Designing a nanobody against HsaB

The target is HsaB, the reductase subunit of a flavin-dependent monooxygenase from Streptomycetaceae: MAVDTNRFREFFGSFPTAVAIVTALDERNEPRGFTCNALTAVSAEPPLLSVCVDRRSQTLPALAHSGAFVVHVLAEGAQEASELFAGKSERKFAGRGWKPSSVAQGAPVLADIALAYAECSVVQRVEAGDHWIYIARVDGAAVFPRRPLLYHQRHYRVWSPAGQLTTLAR

The starting nanobody, numbered sequentially along its chain, is: QVQLVESGGGLVQPGGSLRLSCAASGFTLSNYYINWYRQVPGQGLEWVTSIFTDGSTIYADSVKGRFTVSRDNPKSTVSLQMNSLKPEDTGVYYCMALTTRRGIQRHWGQGTQVTVSS

All structures and effects described here come from prediction, and no binding has been measured.

The first mutant is F52S, in CDR2, where the phenylalanine packs against target A64 and R125. The change is predicted to weaken binding. The mutant has no reliable placement on the target, probably because serine is too small to replace the ring's broad contact.

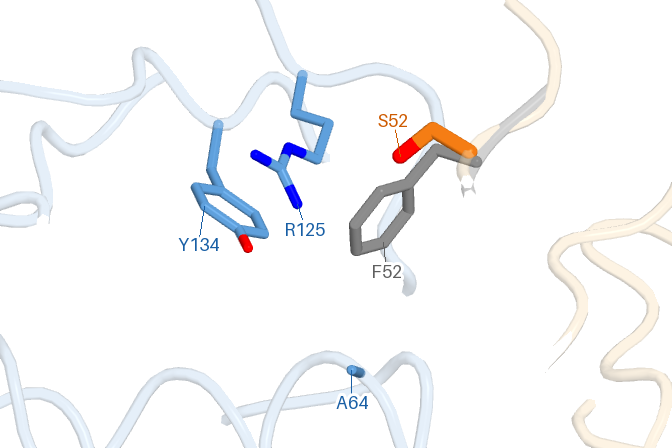
F52S laid onto the parent's pose near target A64, R125 and Y134, with the old side chain gray, the new one orange and target residues blue. The close-ups each come from a single predicted structure, whose polar contacts are dashed; the text counts only contacts that most of the models share.

I58L alters a CDR2 residue resting on target L60. It is predicted to be beneficial and becomes the parent. Leucine keeps that contact, while binder T100 gains a backbone hydrogen bond to target R137 and binder M96 loses its packing on target H65. The different branching may let the nanobody settle a little differently.

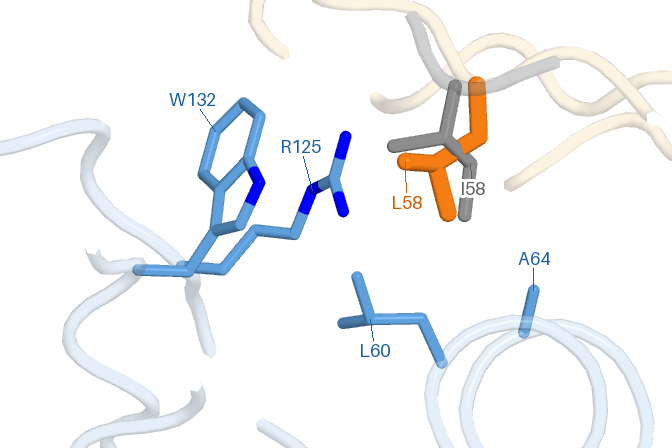
I58L with target L60, A64, R125 and W132.

I104L makes the same swap in CDR3, where isoleucine packs on target A68 and Q105. Here the prediction is strongly deleterious, and no dependable pose emerges. Since size and hydrophobicity are conserved, this site seems to select for isoleucine's shape, or for the backbone geometry its beta branch favors.

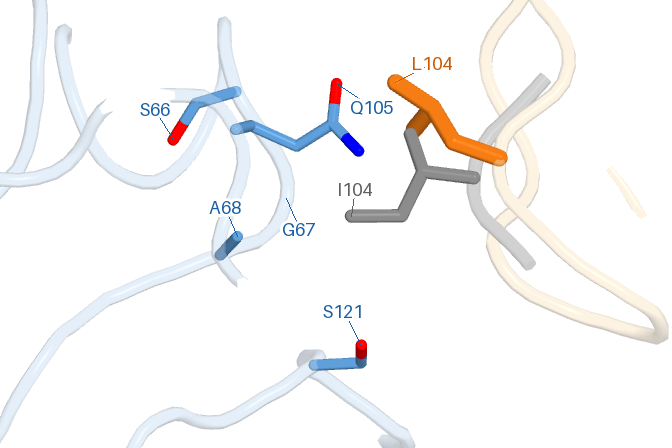
I104L with target S66, G67, A68, Q105 and S121.

In S50T/F52D/R101V, the replaced serine and arginine only graze target A64 and R137, respectively, while F52 lies against target A64 and R125. Binding is predicted to be much weaker, with no well-defined complex. Losing the ring is a plausible cause, given F52S, although the three effects cannot be separated.

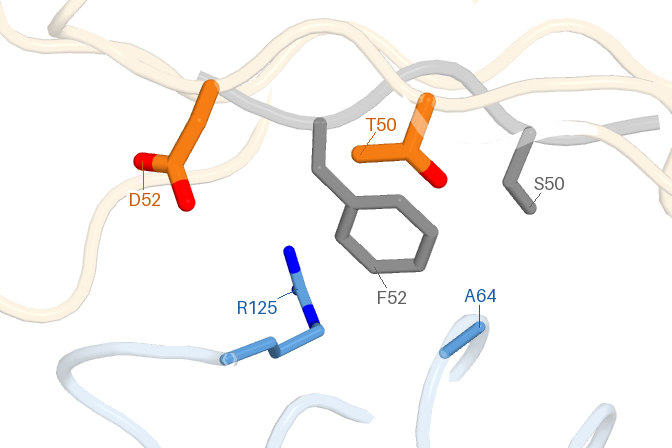
F52D and S50T near target A64 and R125.

Y33L/S56T/T100K changes three hydrogen-bonding residues. In the parent, Y33 in CDR1 bonds to the backbone of target V123, S56 to target R125, and T100 to the backbone of target V122 and, through its own backbone, to target R137. The combination is predicted to be deleterious, and its placement is uncertain. Leucine lacks tyrosine's hydroxyl, and lysine may fit poorly where threonine meets the target strand, but neither is tested alone.

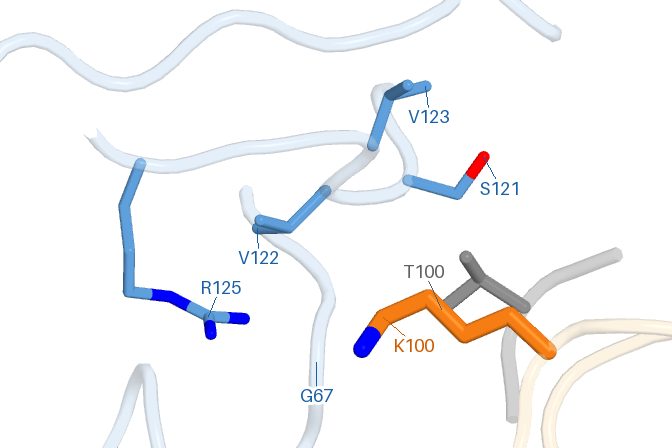
T100K with target G67, S121, V122, V123 and R125.

R106K shortens a CDR3 side chain that hydrogen-bonds to the backbone of target H65 and to target Q105. This change is predicted to strengthen binding and is carried forward alongside I58L. Lysine keeps both bonds and adds packing against target S66. Its compact amino group may fit the end of this helix more comfortably than a broad guanidinium.

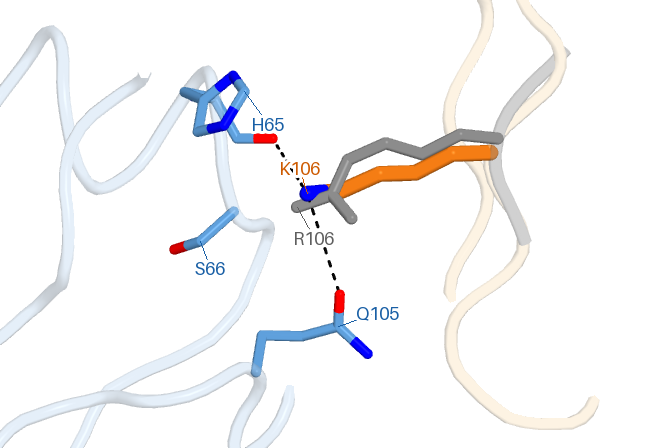
R106K with target H65, S66 and Q105.

Next comes Y33H/N35Y/G103Y. In the current parent, Y33 just brushes target V122, V123 and Q124, N35 hydrogen-bonds to the backbone of target A64, and G103 sits at the fringe of target R137. A large loss of binding is predicted, and the mutant finds no convincing position. Two new tyrosines could crowd the interface, and the one at 35 also removes the hydrogen-bonding amide.

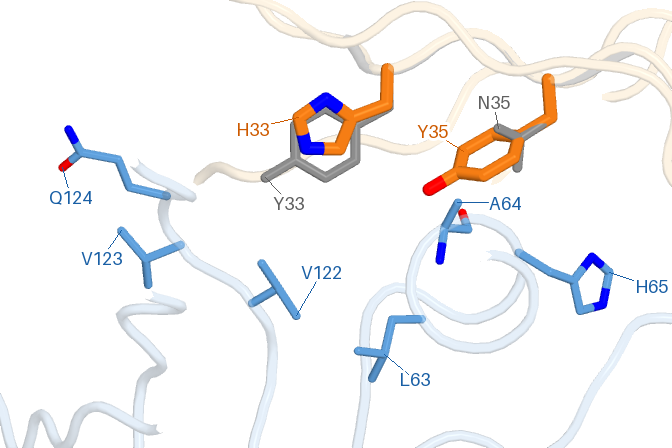
Y33H and N35Y laid onto the parent's pose, with target L63 to H65 and V122 to Q124.

I34V trims a CDR1 residue with no persistent target contact. The predicted effect is neutral, so the parent stays. Valine also stays clear of the target. Binder Y33 gains a hydrogen bond to the backbone of target V123, while binder S56 and T100 lose packing on target W132 and V122, respectively, shifts that may roughly cancel.

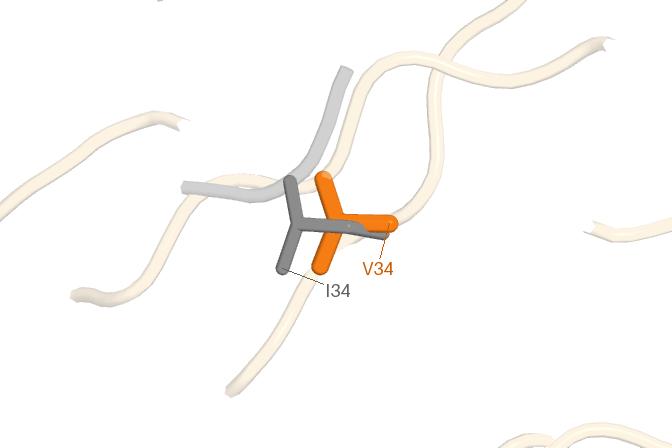
I34V, with no target residue close enough to be drawn.

K106A truncates the lysine that engages target H65, S66 and Q105. It is predicted to weaken binding greatly, leaving no trustworthy pose. Both arginine and lysine can serve here, so the position probably needs a long side chain with a hydrogen-bond donor at its tip.

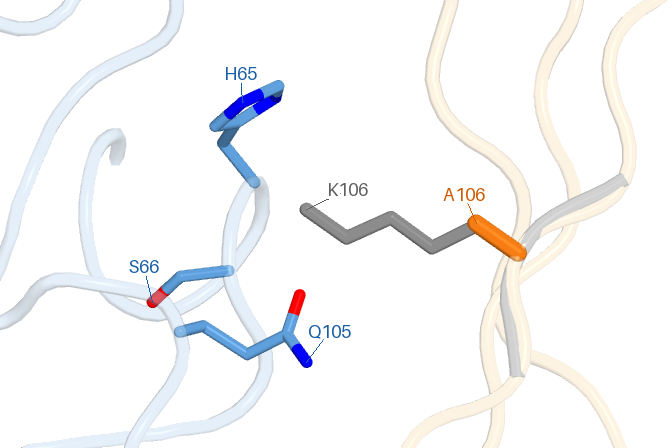
K106A laid onto the parent's pose near target H65, S66 and Q105.

F52Q/L58M/L98E replaces three packing residues: F52 on target A64 and R125, L58 on target L60, and L98, in CDR3, on target S66 and G67. Together they are predicted to be highly deleterious, and the binding mode becomes uncertain. The ring is gone again, and glutamate may be costly to bury against an uncharged stretch of target, though the blame cannot be apportioned.

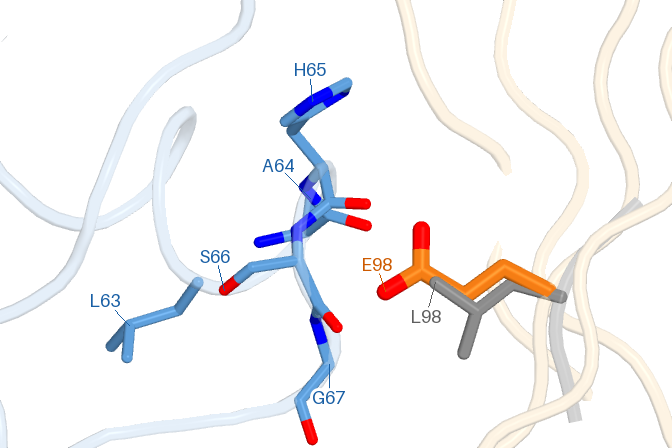
L98E laid onto the parent's pose beside target L63 to G67.

N35K/L98F/G103S alters the asparagine bonded to the backbone of target A64, the leucine against target S66 and G67, and the glycine grazing target R137. Predicted binding falls sharply, and no clear docking arrangement is found. Lysine and phenylalanine may be too large to sit so close to the target helix, but their effects are not isolated.

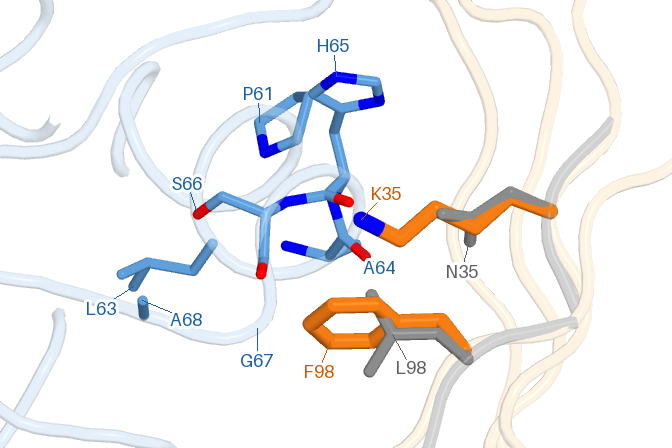
L98F and N35K laid onto the parent's pose, with target P61 and L63 to A68.

Y33Q/M96F/G103S changes three residues with only glancing contacts: Y33 with target V122 to Q124, M96 with target H65, and G103 with target R137. This mutant is predicted to be neutral and is not kept. Q33 hydrogen-bonds to the backbone of target A64, F96 packs on target H65, and S103 makes no lasting contact. Binder T100 shifts its packing from target V122 to G67, while binder L58 and L98 lose theirs on target L60 and G67, respectively. Gains and losses appear to balance. Serine at 103 is tolerated here, which points toward the other two changes in the previous mutant.

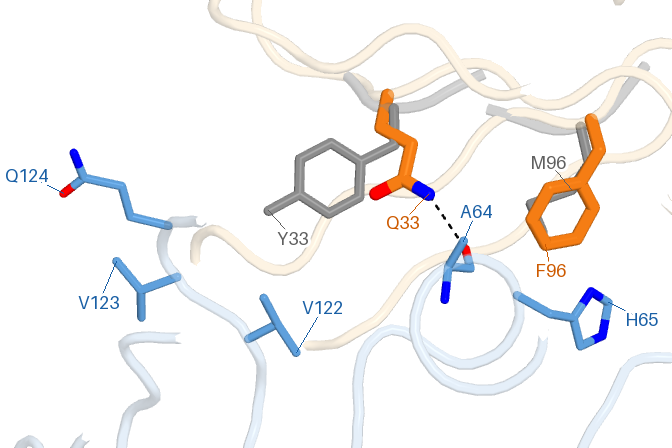
Y33Q and M96F with target A64, H65 and V122 to Q124.

T53Q/R102D/Q105T changes one CDR2 and two CDR3 residues, none in steady contact with the target. It is predicted to strengthen binding greatly and becomes the new parent. The new side chains make no steady contacts either. Binder Y33 now packs on target A64 and hydrogen-bonds to its backbone, while binder T100 loses packing on target V122. These contacts hardly explain so large a gain. Altered loop conformation, or less positive charge near an arginine-bearing surface, might contribute, but no single change can be credited.

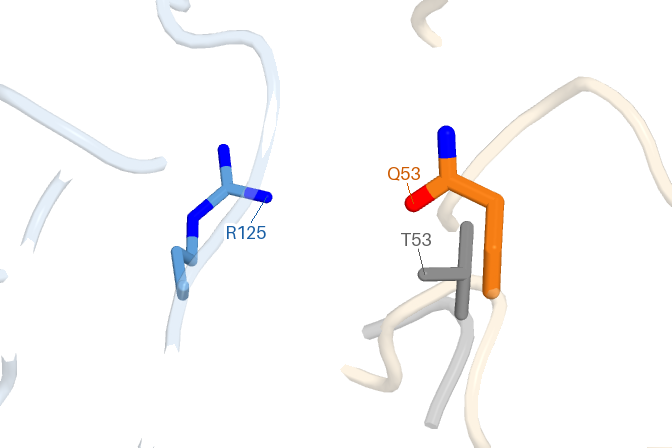
T53Q near target R125.

F52R replaces the ring that, in this parent, packs on target R125. The change is predicted to be strongly deleterious, and the mutant cannot be placed reliably. Arginine is large, yet it does not stand in for phenylalanine. The site probably wants a nonpolar face, and a positive charge beside the target's arginine may add repulsion.

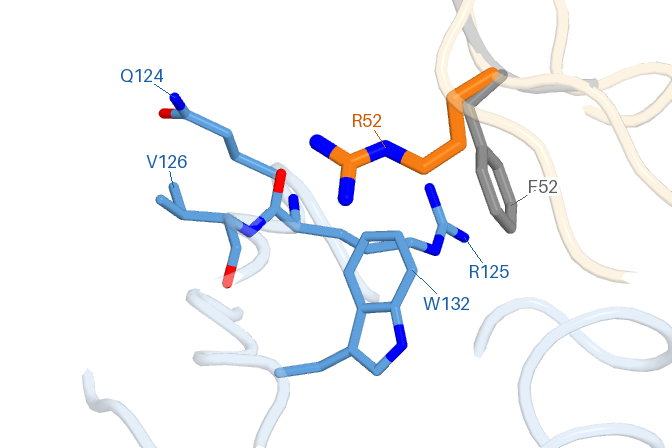
F52R laid onto the parent's pose near target Q124, R125, V126 and W132.

In F52N/D54N/I104K, the original residues pack on target R125, lightly touch that same arginine, and pack on target A68, Q105 and S121, respectively. Much weaker binding is predicted, without a credible pose. Positions 52 and 104 are each sensitive to single changes, so either could account for this, and the effect of D54N remains unknown.

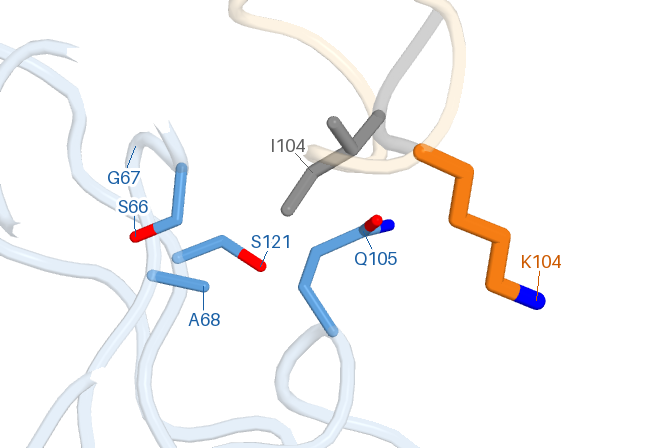
I104K with target S66, G67, A68, Q105 and S121.

The best design overall carries T53Q/I58L/R102D/Q105T/R106K. It is predicted to bind far better than the start, with a confidently modelled interface: QVQLVESGGGLVQPGGSLRLSCAASGFTLSNYYINWYRQVPGQGLEWVTSIFQDGSTLYADSVKGRFTVSRDNPKSTVSLQMNSLKPEDTGVYYCMALTTRDGITKHWGQGTQVTVSS

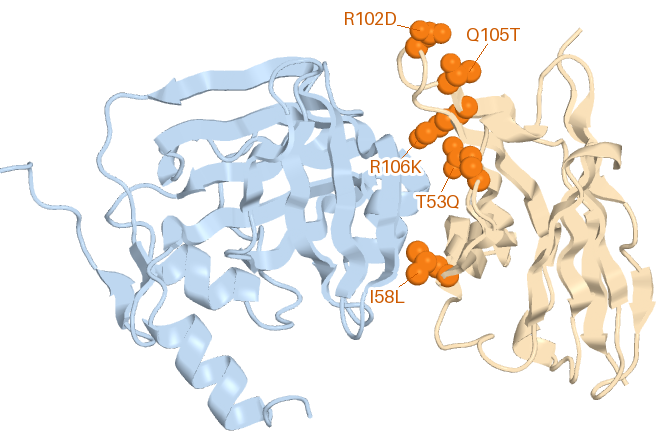
The final complex, with the target pale blue, the binder pale orange and side chains that differ from the start as orange spheres.

The predictions favor a binder that surrounds target A64 to G67 with hydrogen bonds and close packing. Binder Y33 and N35 bond to the backbone of target A64, and a long donor at 106, preferably lysine, reaches the backbone of target H65. Binder L98 covers target G67, and T100 bonds to the backbone of target V122. The framework residues Y37, L45, W47 and W108, never varied here, together engage target E27, R28, P61 and H65.

On the flanks, the predictions favor phenylalanine at 52 against target R125, isoleucine at 104 against target A68, Q105 and S121, and leucine at 58, which ends up on target W132. Outside the direct contacts, Q53, D102 and T105 are favored as a set. They argue against small, polar or charged residues at 52, even a conservative leucine at 104, and truncation at 106. Bulky or charged replacements at 35, 98 and 100 also look unfavorable, though that evidence comes only from combined changes.